Designing an antibody against Rhizobium OsmY

The starting design is an antibody Fv that sits across strands and loops of its target, osmotically-inducible protein OsmY from an unclassified Rhizobium.

Target: MPVRERHLQLVHSRPANAADLESEVSASLHRAGDIDATYIFVSAHEGDVTLAGWVPLYTQIERAADVAWGVGGVRHVLNELSCSL

Starting design: VH: EVQLQESGPSLVKPSQTLSLTCSVTGDSVTYYSWSWIRKFPGNKLEYMGYIIGERFTFYHPSLKSRISITRDTSKNQYYLQLNSVTTEDTATYYCARSFMAYWGQGTSVTVSS VL: DIVLTQSPATLSVTPGDSVSLSCRASQSVSNLLHWYQQKSHESPRLLIKYANKLLSGIPSRFSGSGSGTDFTLSINSVETEDFGMYFCQQTFTHPTTFGGGTKLEIK

Predicted starting complex, target first:
Amino acid sequence: MPVRERHLQLVHSRPANAADLESEVSASLHRAGDIDATYIFVSAHEGDVTLAGWVPLYTQIERAADVAWGVGGVRHVLNELSCSL
Amino acid sequence: EVQLQESGPSLVKPSQTLSLTCSVTGDSVTYYSWSWIRKFPGNKLEYMGYIIGERFTFYHPSLKSRISITRDTSKNQYYLQLNSVTTEDTATYYCARSFMAYWGQGTSVTVSS
Amino acid sequence: DIVLTQSPATLSVTPGDSVSLSCRASQSVSNLLHWYQQKSHESPRLLIKYANKLLSGIPSRFSGSGSGTDFTLSINSVETEDFGMYFCQQTFTHPTTFGGGTKLEIK
């Protein structure tokens, strides 16, 4: 799954700071009905969002990055998730 | 210009604890994930684990019972402890940041009596 | 654990030759396969992430292809600074693993 470096600015733009961005990405992951976010750790710094930890299904690795990219203020997603069976 | 530098002993006796430090400049260990990787004689690489945030760690299962990765944000350092070492832990140890795009120079550790 | 088998173990070429290095996974890793270069007395350097995404600052003569179990790193017109070790790494499933490496050396 490629790491995305851009987002749509006109519709979803808002000011980002690291703590707010972490909270918004984490909340979005937990709200997604197709991701088990229990063991996902989110870290953000200057628009760089790191997703770390593990998910139970490999399809959730890409899905989590897509959710993160959909949050305003995200500039890069560093997806370090792996599948743990 | 993120830079990482490993430091610690080059010789450790079997059954002792290997303790290494990674000193980071150009970025803060508060952010991103911070990893340890080792390279055995014969060029075999092993990913040992990482720390992200204050205490979230993720370790290679074969090492989980004897590895600890911690950080000190005031010194901008993070650490590896590997307990109960044997000669099979002889390797060059590297620290690295997220996605392993930034690596230290590596430090050679020999475990020998 | 997912085993990554790299071949050949050693590849001897003349500068200007084009080469392909193989990495085969014991089970599918989707596109979560990454390539590193390690020159003598240096740290590894990430070249390609996600099978085919070239990192900024890496010369365009490097490229990657493949998905699933079979992956290739290609170097078009090898230059003298390209000699060294090349490793693949999968991050699809825990634990992440590396291949055994291919040594690219001057003929």
């Amino acid at each position: 799954m490629p790491v995305r470096e851009r987002h749509l600015q006109l519709v979803h733009s808002r000011p980002a700071n690291a703590a707010d961005l972490e909270s918004e990405v984490s909340a979005s992951l937990h709200r997604a009905g197709d991701i088990d976010a229990t063991y996902i750790f989110v870290s953000a710094h200057e628009g760089d969002v790191t997703l770390a930890g593990w998910v139970p299904l490999y399809t959730q690795i890409e899905r989590a990055a897509d959710v993160a990219w959909g949050v305003g203020g995200v500039r890069h997603v560093l997806n370090e998730l792996s599948c743990s069976l | 210009e993120v830079q990482l530098q490993e430091s610690g002993p080059s010789l450790v006796k079997p059954s002792q604890t290997l303790s290494l430090t990674c000193s980071v400049t150009g970025d803060s260990v508060t952010y991103y994930s911070w990893s340890w990787i080792r390279k055995f004689p014969g060029n075999k690489l092993e990913y040992m684990g990482y720390i992200i945030g204050e205490r979230f760690t993720f370790y290679h299962p074969s090492l989980k019972s004897r590895i600890s990765i911690t950080r000190d944000t005031s010194k901008n350092q993070y650490y590896l402890q590997l307990n109960s070492v044997t000669t099979e832990d002889t390797a060059t140890y590297y620290c690295a940041r997220s996605f392993m795009a930034y690596w230290g120079q590596g430090t050679s550790v020999t475990v020998s009596s | 654990d997912i085993v990554l088998t790299q071949s050949p173990a050693t590849l001897s070429v003349t500068p200007g030759d084009s080469v392909s290095l193989s990495c085969r996974a014991s089970q599918s890793v989707s596109n979560l396969l990454h390539w590193y270069q390690q020159k003598s007395h240096e740290s590894p350097r990430l070249l390609i992430k996600y099978a085919n995404k070239l990192l900024s600052g890496i010369p365009s003569r490097f490229s990657g292809s493949g998905s699933g179990t079979d992956f290739t790193l290609s170097i078009n017109s090898v230059e003298t600074e390209d000699f060294g070790m090349y490793f693949c790494q999968q991050t699809f499933t825990h634990p992440t693993t590396f291949g055994g490496g291919t040594k690219l050396e001057i003929k």

The prefixes H: and L: mark the binder's heavy and light chains, target residues have none, and numbering is sequential along each chain. Heavy-chain loops cover F41, H45 and W54 and hydrogen-bond to D48 and E80, while CDR-L3 pairs backbone to backbone with C83. Every structure and outcome here is computed, not measured in a lab.

Round 1 tries H:Y31F + H:S33Q + L:L32G. The original residues rest on H45, hydrogen-bond to E80 and lean on I61, respectively. Is this a gain or a loss for predicted binding? Seemingly a large loss. H:F31 still meets H45, but H:Q33 lies against E80 without the bond, and L:G32 leaves I61. Either lost contact could matter.

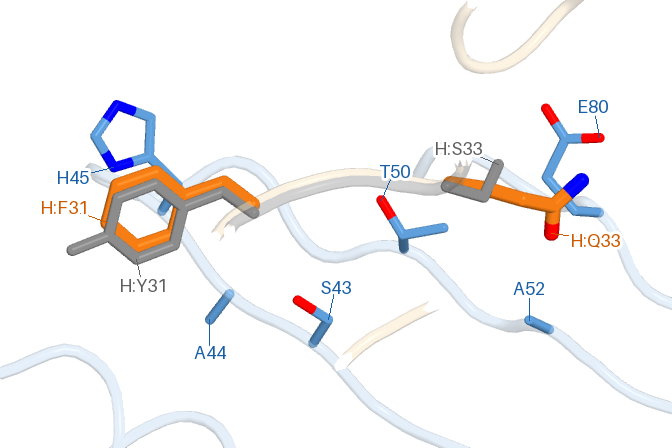
H:Y31F and H:S33Q near H45 and E80, with old side chains gray, new ones orange and target residues blue. Each close-up shows one of several predicted models, with close polar atoms joined by dashes; only those that persist from model to model count as bonds in the text.

Round 2 tries L:T93V, replacing a threonine bonded to the C83 backbone. True or false: this costs binding. False; predicted binding is retained, and the incumbent, the best design so far, stays. Valine only grazes S82 and C83, while L:F92 reaches I61. The threonine's bond seems dispensable.

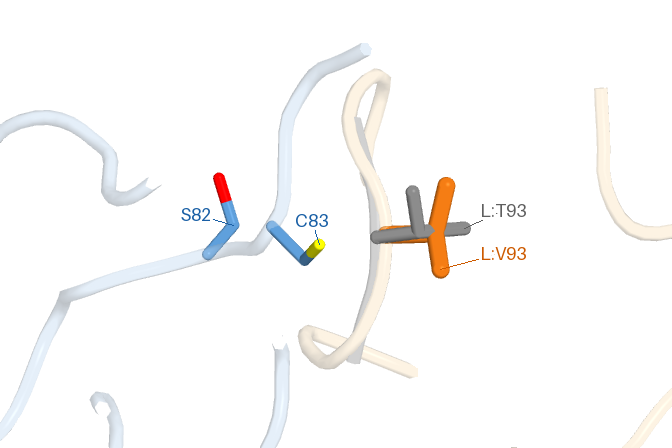
L:T93V beside S82 and C83.

Round 3 tries H:G53A, where the CDR-H2 glycine brushes F41. Does it retain, exceed or fall short of the incumbent's binding? It is predicted to fall short. Alanine finds no lasting contact, so the cost may lie in loop shape, since glycine permits backbone angles that other residues resist.

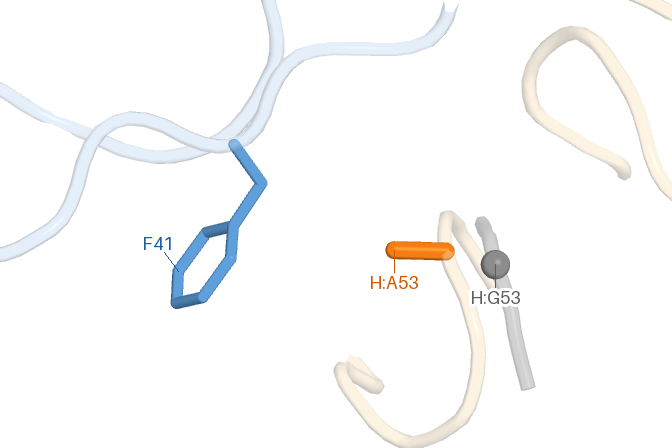
H:G53A beside F41.

Round 4 tries L:T93N, again replacing the threonine bonded to C83. Does it hold the target more tightly? Seemingly not; the modelled grip stays similar. Asparagine skims S82 and C83 without the bond, further suggesting that it contributes little.

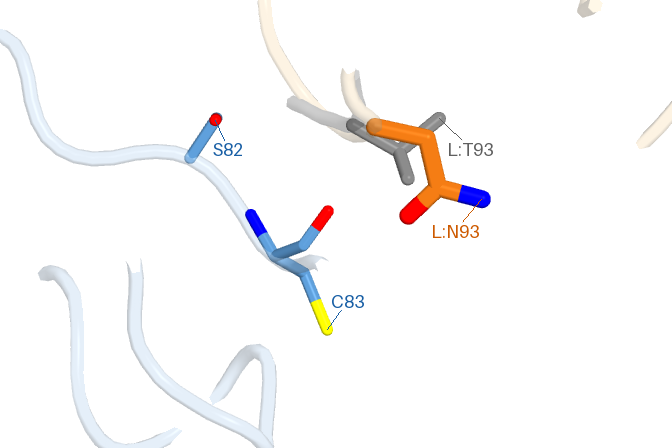
L:T93N beside S82 and C83.

Round 5 tries H:S98G + L:T93W. The serine lightly touches T50, L78 and E80, and the threonine bonds to C83. What is the consequence? Enhanced predicted binding, and a new incumbent. L:W93 lies against C83 and L85, H:G98 grazes only E80, and L:F92 takes over I61 from L:L32. The broad indole may bury more surface, though this round cannot separate the swaps.

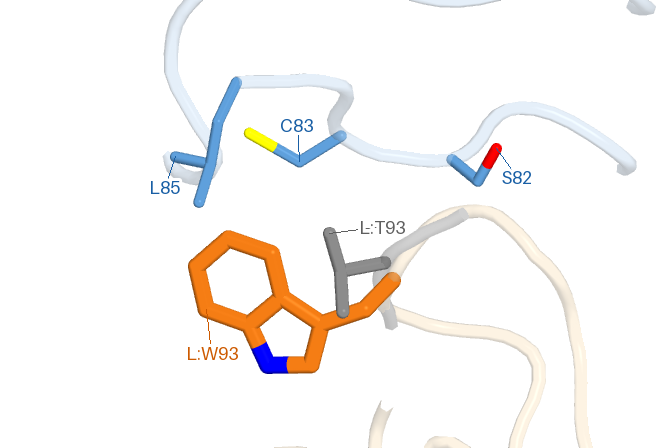
L:T93W with S82, C83 and L85.

Round 6 tries H:S33R, at the CDR-H1 serine bonded to E80. Would you call it a gain or a loss? The prediction is a large loss. Arginine presses against E80 and forms a salt bridge, so the contacts alone do not explain the result.

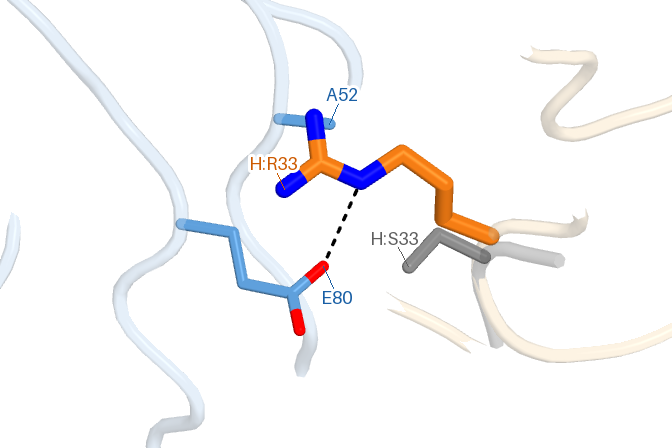
H:S33R with A52 and E80.

Round 7 tries H:S33K on that same partner of E80. True or false: binding suffers. True; predicted binding drops sharply, although lysine also forms the salt bridge. Perhaps a long side chain fits poorly in the interface as it currently stands.

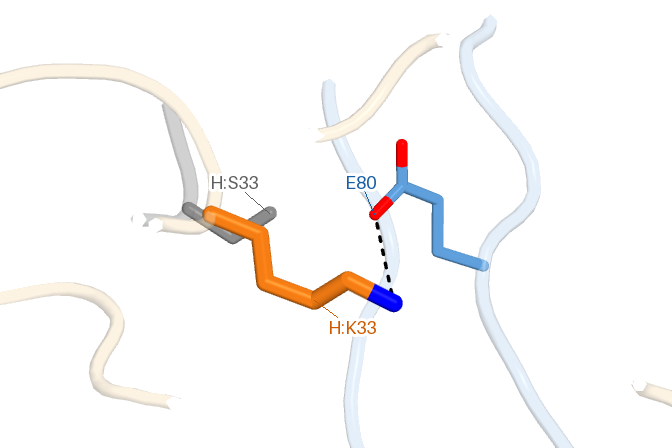
H:S33K beside E80.

Round 8 tries H:D27Y, where the CDR-H1 aspartate just reaches H45. Does it match, beat or trail the incumbent? It roughly matches it in predicted binding and is not kept. Tyrosine has no stable partner, suggesting a peripheral position, and the backbone bond from H:F99 to E80 lapses without evident cost.

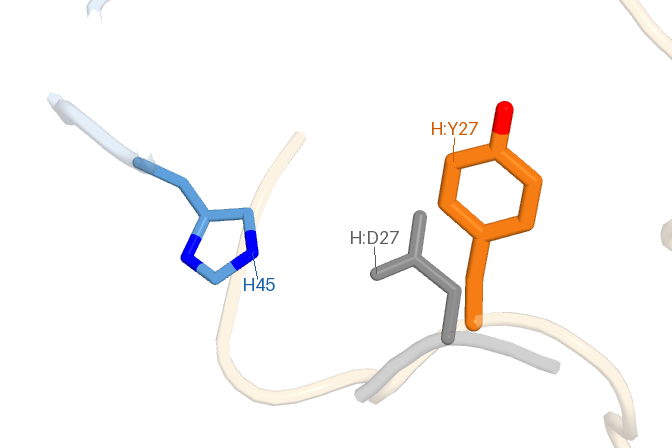
H:D27Y near H45.

Round 9 tries L:F92L. The phenylalanine rests on Y58 and I61 and shares a backbone bond with C83. Does the grip tighten? In the model, yes, and this becomes the incumbent. Leucine keeps Y58 and the C83 bond but gives up I61, and the bond from H:F99 to E80 disappears. A smaller hydrophobe may settle more easily beside the helix, though no new contact accounts for the gain.

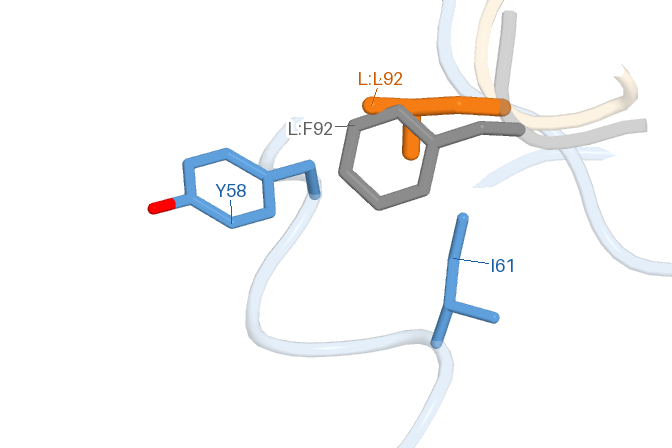
L:F92L with Y58 and I61.

Round 10 tries H:G98S, restoring serine where the CDR-H3 glycine grazes E80. How would you sum up the effect? Predicted binding is essentially unaltered, so glycine stays. Serine also just grazes E80, and the H:F99 bond returns. This indifference points to L:T93W as the likely source of round 5's gain.

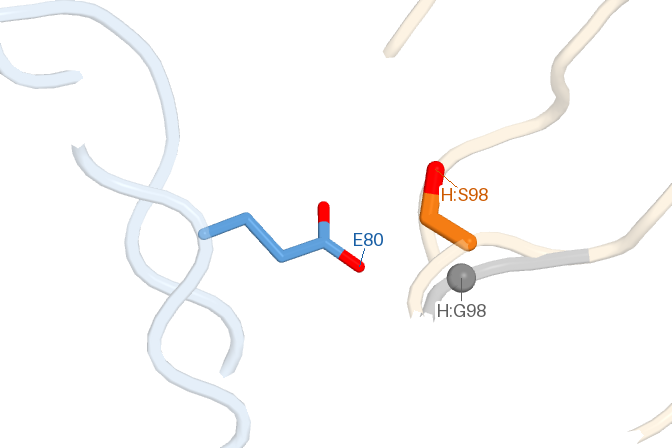
H:G98S beside E80.

Round 11 tries H:S33R + H:G98S + L:H94L. The serine bonds to E80, the glycine brushes it, and the histidine's backbone pairs with C83. Gain or loss, in your view? A predicted gain, and all three swaps carry forward. H:R33 forms a salt bridge with E80 and bonds to its backbone, while H:S98 skims L78 and E80. L:L94 keeps the C83 pairing and nestles against W54 and S82. Elsewhere, H:F56 picks up Y39 and W54, H:F99 bonds to E80 again, and H:Y50 leaves A52. Since arginine alone fares badly in round 6, the changed surroundings may let it fit, but no single swap can claim the credit.

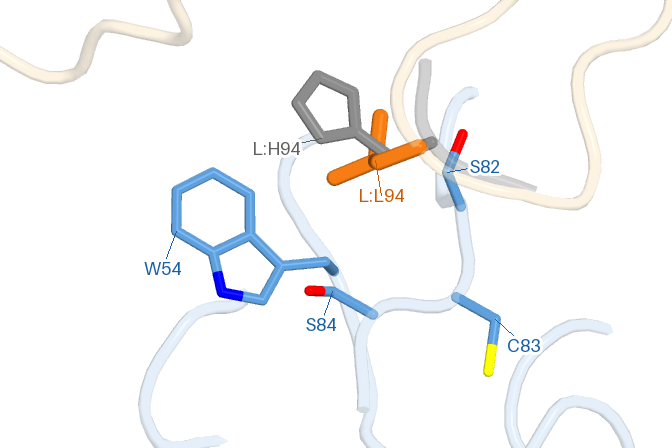
L:H94L with W54, S82, C83 and S84.

Round 12 tries H:Y32D. The tyrosine lies against H45 and L78 and hydrogen-bonds to D48. True or false: some binding is forfeited. True, and the predicted loss is large. Aspartate bonds to T50 and, through its backbone, S43, but the old contacts vanish and H:I52 slips off T50. New polar bonds apparently cannot replace the ring, and negative charge near D48 may add to the cost.

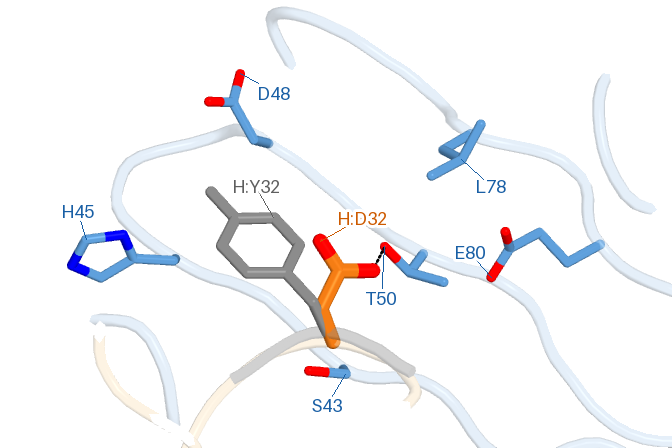
H:Y32D among S43, H45, D48, T50 and L78.

Round 13 tries H:R33D + L:L92F. The arginine holds E80, and the leucine meets Y58 and C83. Is the incumbent's binding retained, exceeded or missed? The prediction falls far short, with no reliable placement on the target. Repulsion between aspartate and E80 is plausible, but the variant also undoes round 9's helpful swap.

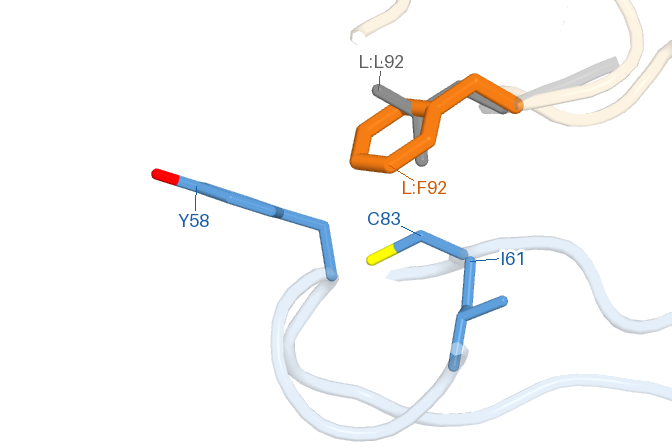
L:L92F near Y58, I61 and C83, with the variant laid onto the earlier design's pose.

Round 14 tries H:Y31W + H:F58N + H:F99N. The first two residues rest on H45 and W54, respectively, and the third bonds to E80 through its backbone. Is the hold any tighter? Seemingly not; the computed grip is similar, and the incumbent stays. All three contacts survive, and H:W31 adds a hydrogen bond to H45. These positions appear tolerant, although opposing effects could cancel.

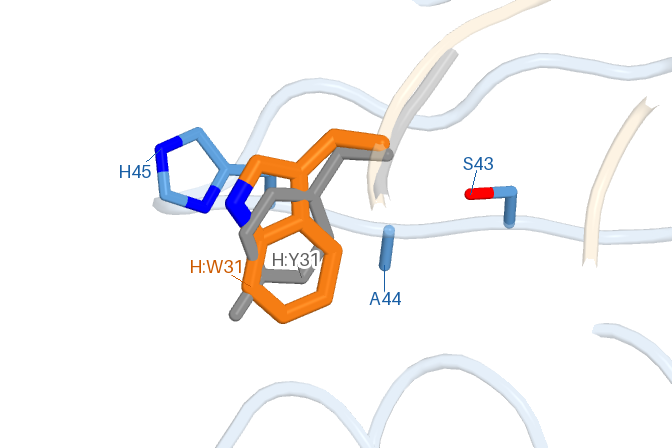
H:Y31W with S43, A44 and H45.

Round 15 tries H:Y50H + L:T91V. The tyrosine bonds to the backbone of target G53, and the threonine's backbone bonds to S82. What happens to binding? It is predicted to be greatly reduced, and the pose is too uncertain to read. The shorter histidine may miss G53, or valine may disturb CDR-L3; neither swap is tested alone.

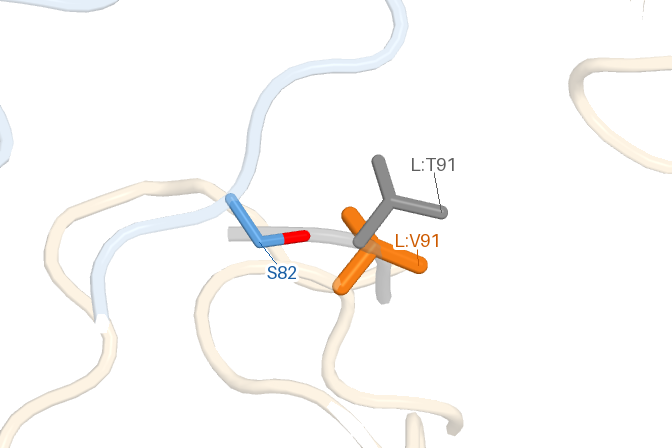
L:T91V beside S82.

Round 16 tries H:F99G + L:W93T. The phenylalanine's backbone bonds to E80, and the tryptophan now covers Y58 and C83. Do you expect a gain or a loss? A large loss is predicted, with no dependable pose. Removing the indole probably sacrifices packing, and glycine may loosen CDR-H3, but their shares are unknown.

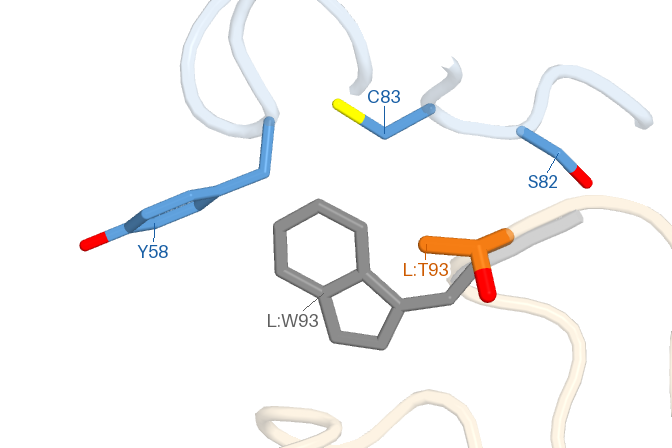
L:W93T near Y58, S82 and C83, with the variant laid onto the earlier design's pose.

Round 17 tries H:D27N, at the aspartate that skims H45. True or false: this weakens binding. False; predicted binding holds, and the incumbent stands. Like tyrosine earlier, asparagine makes no persistent contact, so the charge here seems unimportant.

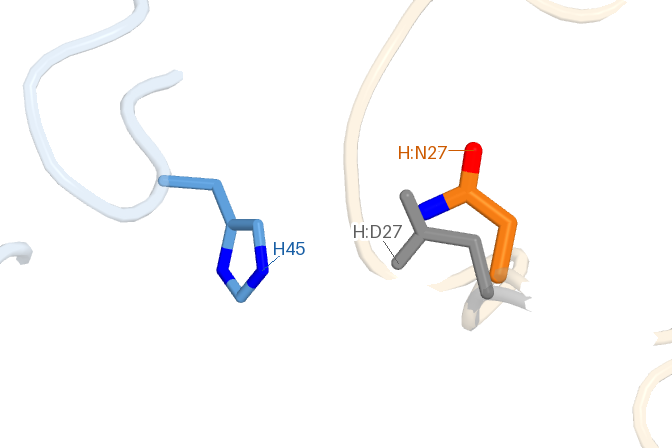
H:D27N near H45.

Round 18 tries H:G53N, at the glycine that brushes F41. Does it equal, surpass or fall below the incumbent? Its predicted binding falls far below. Asparagine presses on F41, but H:I52 loses S43 and T50. Together with the alanine result, this suggests that adding a side chain disturbs how the loop sits.

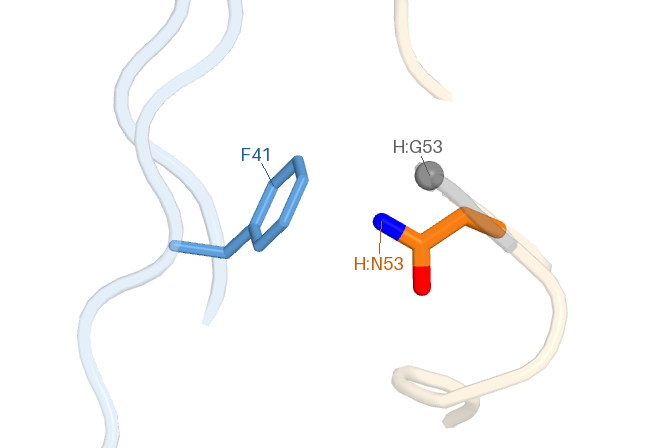
H:G53N beside F41.

The best design is round 11's, with far better predicted binding than the start and a confidently modelled interface. Its net swaps are H:S33R + L:F92L + L:T93W + L:H94L.

Final design: VH: EVQLQESGPSLVKPSQTLSLTCSVTGDSVTYYRWSWIRKFPGNKLEYMGYIIGERFTFYHPSLKSRISITRDTSKNQYYLQLNSVTTEDTATYYCARSFMAYWGQGTSVTVSS VL: DIVLTQSPATLSVTPGDSVSLSCRASQSVSNLLHWYQQKSHESPRLLIKYANKLLSGIPSRFSGSGSGTDFTLSINSVETEDFGMYFCQQTLWLPTTFGGGTKLEIK

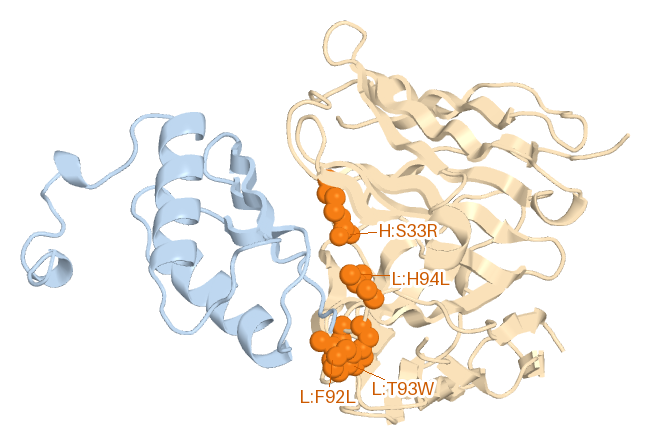
The final complex, with the target pale blue, the binder pale orange and side chains that differ from the start as orange spheres.

The predictions favor a CDR-L3 that pairs its backbone with C83 and surrounds that pairing with hydrophobic side chains: leucine at L:92 and tryptophan at L:93 against Y58, and leucine at L:94 against W54. On the heavy chain, they favor tyrosine at H:32 for H45, L78 and D48, and glycine at H:53. The best design also keeps H:I52 and H:F56 over the patch around F41, and H:Y50 bonded to target G53. For E80, arginine at H:33 is favored only alongside the other final residues, with serine preferred in the earlier setting.

H:27 and H:98 tolerate the swaps tried. The predictions argue against a side chain at H:53, aspartate at H:32 and probably H:33, stripping the large side chains from H:99 and L:93 together, and counting on a salt bridge regardless of its surroundings.